# Reshaping an antibody against a mannose-specific PTS component

The starting design was an antibody Fv that sat on a largely helical face of its target, the mannose-specific IIAB component of the phosphotransferase system (PTS) from Ligilactobacillus salivarius.

Target sequence, possibly a single domain: MFGILVATHGNFAEGIKDSVDMILGEQSQFETMGLKRGQLAEDFGNVIHEKAEELLDKSENKELFILTDLFSATPYNQSVLVAHKLLENKEAKSIKIVTGVNLPLLIEVINGRMLGKDFEDIKNDTISAGENGIIEFFDMLKSKGINR

Starting design: VH: DVQLQESGPSLVKPSQTLSLTCSVTGDPSSRGLSSWIRKFPGNRLEYMGYVTVLGRISYNPSLKSRISITRDTSKNQYYLDLNSVTTEDTATYYCANYLDKYWGQGTLVTVSA VL: DIVLTQSPATLSVTPGNSVSLSCRASQSVEDYLHWYQQKSHESPRLLIKYASELESGIPSRFRGRGRGTRFRLSINSVETEDFGMYFCQQIYNGQITFGGGTKLEIK

The predicted pose of the binder on its target:
Amino acid sequence: MFGILVATHGNFAEGIKDSVDMILGEQSQFETMGLKRGQLAEDFGNVIHEKAEELLDKSENKELFILTDLFSATPYNQSVLVAHKLLENKEAKSIKIVTGVNLPLLIEVINGRMLGKDFEDIKNDTISAGENGIIEFFDMLKSKGINR
Amino acid sequence: DVQLQESGPSLVKPSQTLSLTCSVTGDPSSRGLSSWIRKFPGNRLEYMGYVTVLGRISYNPSLKSRISITRDTSKNQYYLDLNSVTTEDTATYYCANYLDKYWGQGTLVTVSA
Amino acid sequence: DIVLTQSPATLSVTPGNSVSLSCRASQSVEDYLHWYQQKSHESPRLLIKYASELESGIPSRFRGRGRGTRFRLSINSVETEDFGMYFCQQIYNGQITFGGGTKLEIK
């Protein structure tokens, strides 16, 4: 099965893993890391690289799903650099990188993996799940015709 | 600990709808796929369908025309409806959450004229 | 349609000996194969996930291996509590099926 790596600022990756463990139970081939205050971007990137290689060693199809928080920030930028190296060196066959991780998004990745879904389909389903999991209550009432 | 318990009739007549309820109690941290599985006489297991924590539903294609799985998250329950049953639907029915390794005790449903 | 064929149908063993149970898939399921135990008058219990990953709380004498179409469940030094039915299950590309089972019984 493919590996899952969550890379974020601070303790967010650990926190969202804790929520996943609560809802779905403990997951294998699932690693987290957080950028620490004062940590150099390259040092963070080296840790991403090491964890990605460990996950790929266990993945039969050499597939890796990376989730990050902010687009264009250090966790994302370093993940992109690592993914390029791993694909160029053929240590990975396919890598997905999705930003803006939230709990519905991450749950969809894990469920798709458990169900043996196609790796490309999981990527599309996860983005949709993340977006659809964000609802403003009163807007939801309006869309259902409940304006009172 | 998570506990699952099937409830519903033990006897159903042919052509009727078999309706079962799975009640989930205990620690909510063990909620994975919510599924229905049945065991026929002779120890054959058949996966019937599931609903995910996000509400996605999937059915075994051989049952797709007759099966409905729904849930009520406010009651921590999910349901099986199997329409137009025959004697071939006689089985022990389990609800399960197999991401979290939990199964109900099973309920025997006999379809008999 | 992915068919799982388990063999043997029945396996008789003296406690203390080791056994190996086979599950063969009609097409590749990669490592998306899982193993369950069901004892008499009990519900199924998950033993092995993803071909080789031991479920939490399962004794280390249980071991799974294989990929693609050929899978095995091994039990080192069978204990009296291990007798019962063993099922493989595949969850691959939207299909979920079980094997026909292997009955492990005392010799």

All structures and binding effects here came from computation rather than measurement. Numbering is sequential along each chain, and antibody residues are labelled heavy or light.

Heavy Leu33, Tyr50, Tyr98 and Leu99, with light Ile91, surrounded the target's hydrophobic Met114 and Leu115. In CDR-H2, heavy Val53 and Leu54 covered target Ile107, while heavy Arg56 formed a salt bridge with target Glu108. The light chain also reached target loop residues, including Met1, Glu60 and Gly116.

## Step 1: heavy Ser29Tyr, light Glu30Ser and Tyr92Met

Heavy Ser29 had grazed target Met22 and Ile23, light Glu30 had hydrogen-bonded to target Asn61, and light Tyr92 had brushed target Leu115 and Gly116. Computed binding held about level, so the starting design stayed. Heavy Tyr29 rested on target Met22 and light Ser30 hydrogen-bonded to target Glu60, without evident net benefit.

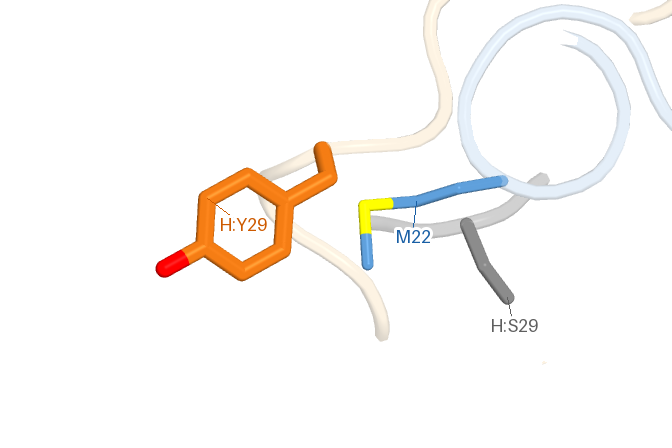
Heavy Ser29Tyr, with the old binder overlaid on the new pose, shows the old side chain in gray, the new in orange and target Met22 in blue. In every panel, a dashed line is a polar contact in that particular model; the discussion ignores those that don't recur across predictions.

## Step 2: heavy Leu33Ile, light Tyr32Trp and Ile91Trp

Heavy Leu33 had touched target Met114 and Leu115, light Tyr32 target Met1 and Gly116, and light Ile91 target Leu115. The variant ranked far worse than the start and was dropped. It could not be placed reliably on the target, so its contacts were unknown. Two bulky tryptophans may have crowded the interface.

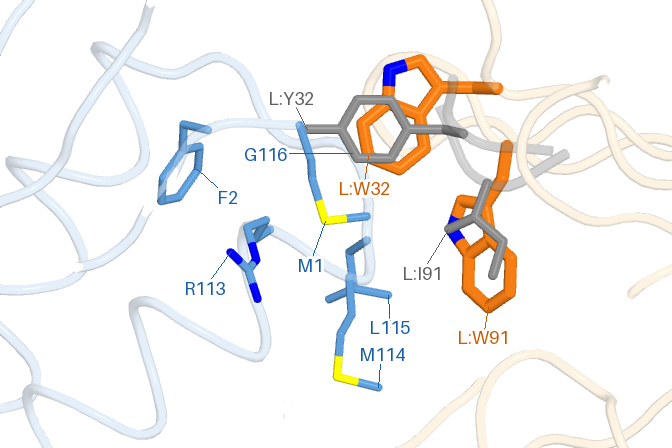
Light Tyr32Trp and Ile91Trp appear near target Met1, Met114, Leu115 and Gly116.

## Step 3: heavy Tyr98Arg, light Asp31Val and Ile91Val

Heavy Tyr98 had lain against target Met114 and light Ile91 against target Leu115, while light Asp31 had hydrogen-bonded to the backbone of target Met1. A predicted gain made this the best design so far.

Heavy Arg98 reached a different patch, target Leu24 and Gly25. Light Val91 still met target Leu115, and light Val31 only skimmed target Met1. Arginine's long reach may have helped, although its effect was not isolated.

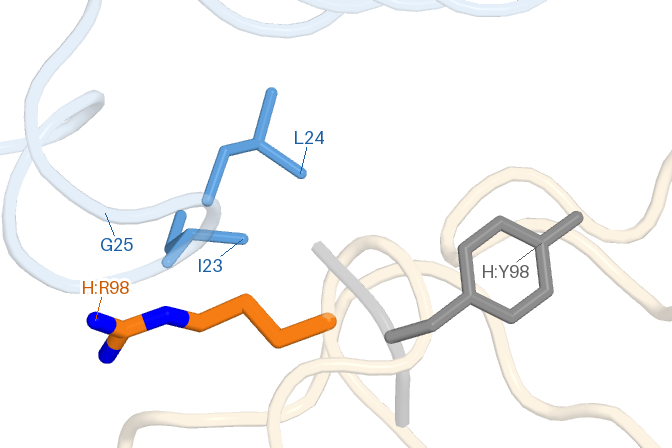
Heavy Tyr98Arg is shown by target Ile23, Leu24 and Gly25, with the old binder overlaid on the new pose.

## Step 4: light Glu53Asn and Val91Ile

Light Glu53 had hydrogen-bonded to target Ser28, and light Val91 had contacted target Leu115. Computed binding went down, leaving the step 3 design ahead. The restored isoleucine kept its contact, but the shorter asparagine found no lasting partner, so the missing hydrogen bond was a plausible cause.

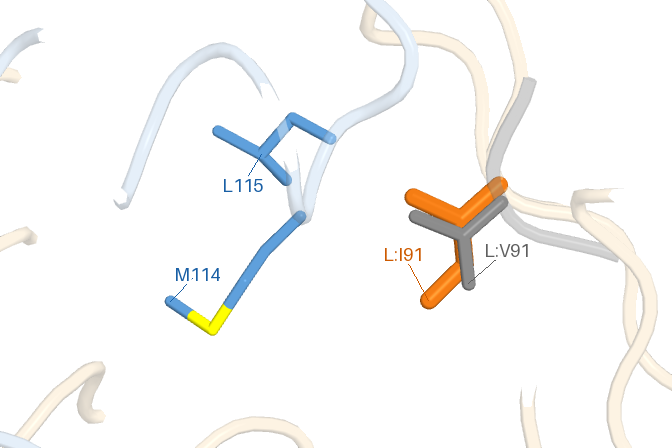
Light Val91Ile appears beside target Met114 and Leu115.

## Step 5: heavy Arg98Thr and light Tyr50Val

Heavy Arg98 had lain along target Leu24 and Gly25, and light Tyr50 against target Met1. The pair was predicted to diminish binding and was set aside. Light Val50 still touched target Met1, whereas heavy Thr98 lost steady contact, probably because it was too short.

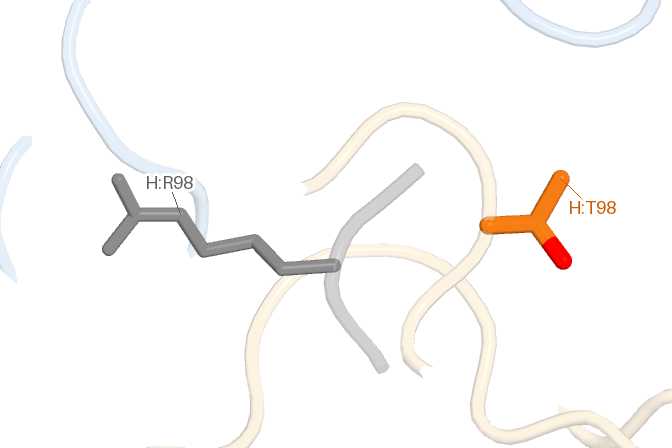
Heavy Arg98Thr is shown with the old binder overlaid on the new pose and no target residue near enough to draw.

## Step 6: heavy Ser29Val, Leu33Met and Leu99Gly

In the best design so far, heavy Ser29 touched target Met22 and hydrogen-bonded to its backbone, while both leucines met target Met114. The substitutions brought a predicted loss and were not kept.

Heavy Met33 preserved its contact, but heavy Val29 disengaged and heavy Gly99 scarcely reached target Met114. Contacts with target Leu24, Glu108 and Leu115 were also lost, though heavy Arg31 gained one with target Ile23. Thinner packing overall may have been responsible.

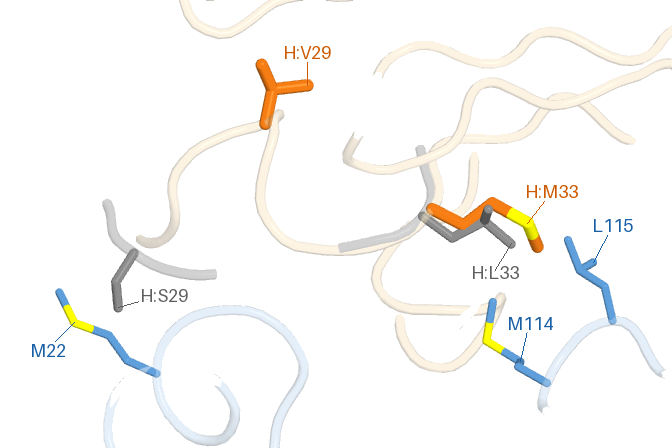
Heavy Leu33Met and Ser29Val appear with target Met22, Met114 and Leu115.

## Step 7: heavy Gly32Ile and Arg98Trp

Heavy Gly32 had shared a backbone hydrogen bond with target Ile23, and heavy Arg98 had touched target Leu24 and Gly25. This variant ranked worse than the step 3 design, which stayed.

Heavy Ile32 met target Leu24 and Met114, but heavy Trp98 only grazed target Leu24, and heavy Ser29 and Val53 lost contacts. Adding a branched side chain where glycine had allowed a close approach may have displaced the neighbouring residues.

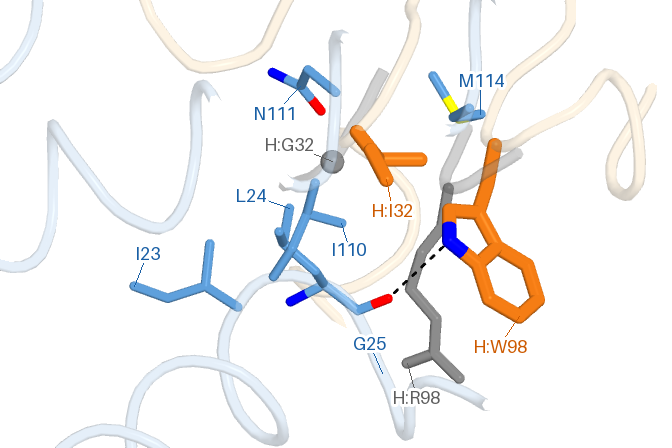
Heavy Gly32Ile and Arg98Trp are shown near target Ile23, Leu24, Gly25 and Met114.

## Step 8: light Glu30Arg and Tyr32Phe

Light Glu30 had hydrogen-bonded to target Asn61, and light Tyr32 had rested on target Met1 and Gly116. Computed binding went up, and both substitutions were carried forward.

Light Arg30 formed salt bridges with target Glu60 and Glu63, while light Arg67 lost its bridge to the former. Light Phe32 kept the ring's contacts without the hydroxyl, and light Val31 settled against target Met1 and Glu60. A positive charge plausibly suited this acidic patch, but either substitution could have supplied the gain.

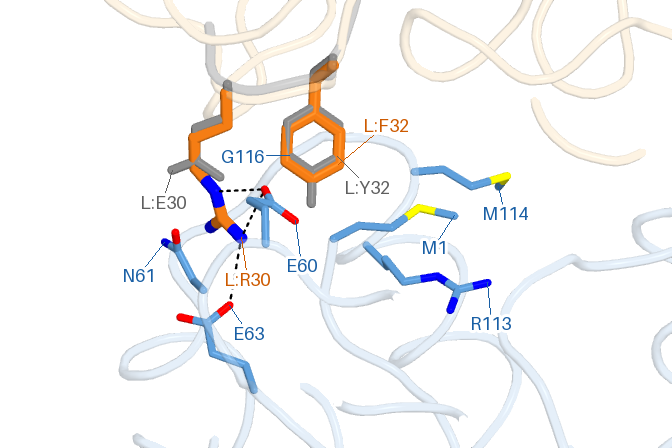
Light Tyr32Phe and Glu30Arg appear with target Met1, Glu60, Asn61, Glu63 and Gly116.

## Step 9: light Lys49Arg and Asn93Thr

Light Lys49, in the framework, had no regular target partner, while light Asn93 had made backbone hydrogen bonds with target Leu115 and Gly116. The ranking hardly moved, and the step 8 design remained. Light Arg49 was likewise unengaged, and light Thr93 kept the bonds, presumably because they needed only main-chain atoms.

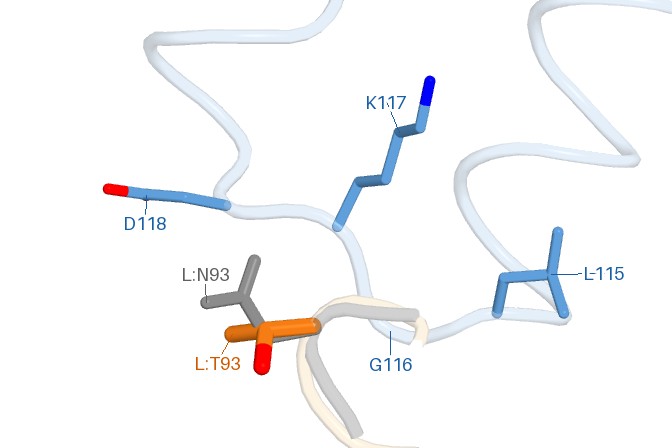
Light Asn93Thr is shown alongside target Leu115 through Asp118.

## Step 10: heavy Leu54Arg, light Val31Ala and Asn93Gln

Heavy Leu54 had covered target Ile107 and Glu108, light Val31 had touched target Met1 and Glu60, and light Asn93 had bonded to the backbone of target Leu115 and Gly116. The predicted loss was large, and the variant was discarded. No dependable pose emerged to explain it. One possibility was the cost of burying arginine's charge against target Ile107.

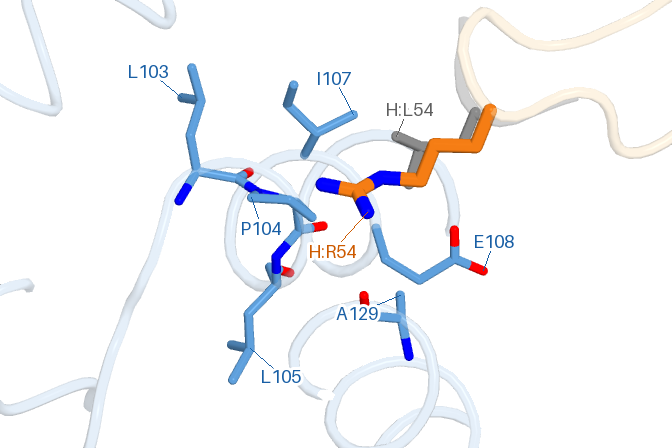
Heavy Leu54Arg appears near target Pro104, Ile107 and Glu108, with the variant overlaid on the earlier design's pose.

## Step 11: heavy Arg98Thr and light Phe32Asn

Heavy Arg98 had contacted target Leu24, and light Phe32 target Met1 and Gly116. Against the step 8 design, computed binding fell, so neither substitution was kept. Heavy Thr98 merely brushed target Met114, light Asn32 skimmed target Gly116, and light Val31 lost target Met1. The smaller, polar replacements probably left hydrophobic surface uncovered.

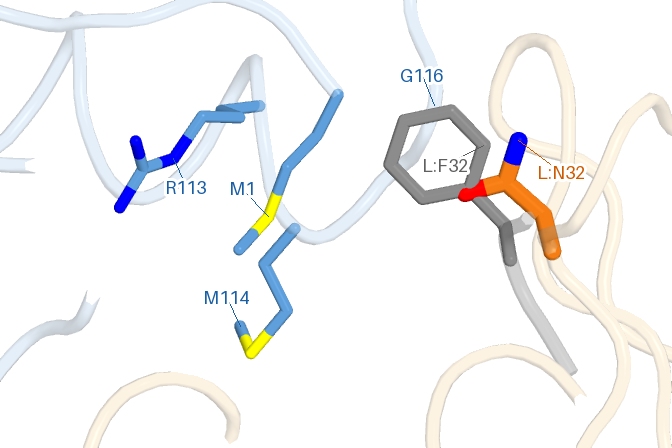
Light Phe32Asn is shown with target Met1, Arg113, Met114 and Gly116.

## Step 12: heavy Ser29Val, Arg31Trp and Asp100Phe

Heavy Ser29 had touched target Met22, heavy Arg31 had grazed target Ile23, and heavy Asp100 had made no lasting contact. Together the substitutions were predicted to boost binding, giving a new best design so far.

Heavy Trp31 lay across target Met22 and Ile23, while heavy Val29 and Phe100 had no steady partners. Heavy Arg98 gained a hydrogen bond to the backbone of target Met22, although heavy Arg56 now sat near the like-charged target Lys117. The broad indole on a hydrophobic patch was the likeliest contributor, but it was not tested alone.

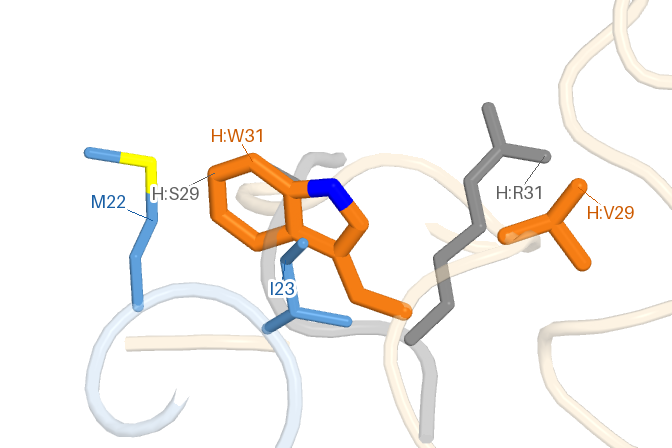
Heavy Arg31Trp and Ser29Val appear beside target Met22 and Ile23.

## Step 13: heavy Arg56Asn and Arg98Leu, light Asn93His

Heavy Arg56 had paired with target Glu108, close to target Lys117. Heavy Arg98 had bonded to the target backbone at Met22, and light Asn93 at Leu115 and Gly116. The variant ranked worse, so the step 12 design stood.

Light His93 kept its backbone bonds and added a hydrogen bond to target Asp118, and heavy Leu98 touched target Leu24. However, the arginines' salt bridge and hydrogen bond vanished, along with the hold of heavy Trp31 and Gly32 on the target's Met22–Ile23 patch. These losses apparently outweighed the additions.

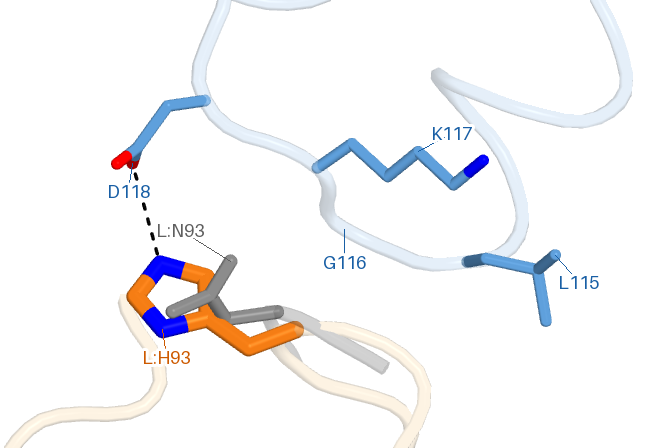
Light Asn93His is shown next to target Leu115 through Asp118.

## Step 14: heavy Leu99Asn and light Arg30Ser

Heavy Leu99 had met target Met114, while light Arg30 had bridged to target Glu60 and Glu63 and touched target Asn61. Predicted binding was essentially unchanged, and the substitutions were not adopted.

Heavy Asn99 still contacted target Met114. Light Ser30 hardly reached target Glu60, but light Arg67 regained its salt bridge there, perhaps compensating.

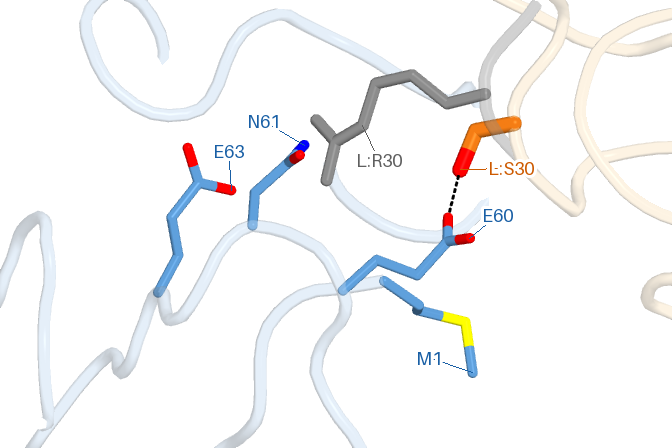
Light Arg30Ser appears with target Met1, Glu60, Asn61 and Glu63.

## The best design overall

The step 12 design ranked far better than the start. It carried heavy Ser29Val, Arg31Trp, Tyr98Arg and Asp100Phe, plus light Glu30Arg, Asp31Val, Tyr32Phe and Ile91Val, and its interface was predicted with confidence.

Final design: VH: DVQLQESGPSLVKPSQTLSLTCSVTGDPVSWGLSSWIRKFPGNRLEYMGYVTVLGRISYNPSLKSRISITRDTSKNQYYLDLNSVTTEDTATYYCANRLFKYWGQGTLVTVSA VL: DIVLTQSPATLSVTPGNSVSLSCRASQSVRVFLHWYQQKSHESPRLLIKYASELESGIPSRFRGRGRGTRFRLSINSVETEDFGMYFCQQVYNGQITFGGGTKLEIK

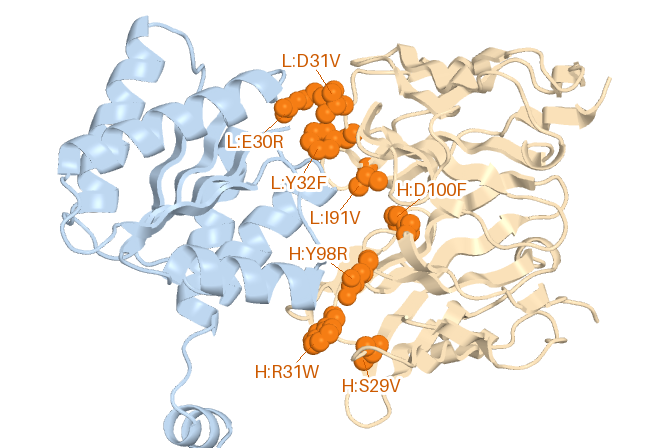
The whole complex shows the target in pale blue, the binder in pale orange and the side chains changed from the start as orange spheres.

## What this target wants from a binder

Because substitutions came in groups, preferences at single positions remained inferences. The predictions favored broad hydrophobic coverage: tryptophan at heavy 31 on target Met22 and Ile23, aliphatic residues at heavy 53 and 54 on target Ile107, phenylalanine at light 32 on target Met1, and a compact valine at light 91 on target Leu115.

Among polar residues, they favored arginine at heavy 98 near target Met22 to Gly25, arginine at heavy 56 for target Glu108, and glutamate at light 53 for target Ser28. An arginine at either light 30 or light 67 seemed to serve target Glu60. Light 93 bonded through its backbone and tolerated threonine, while heavy 99 reached target Met114 as leucine or asparagine.

The predictions disfavored combinations that replaced heavy Arg98, added bulk at heavy Gly32, removed the side chain at heavy 99 or lost the ring at light 32. The largest predicted losses came with variants carrying tryptophans at light 32 and 91, or arginine at heavy 54.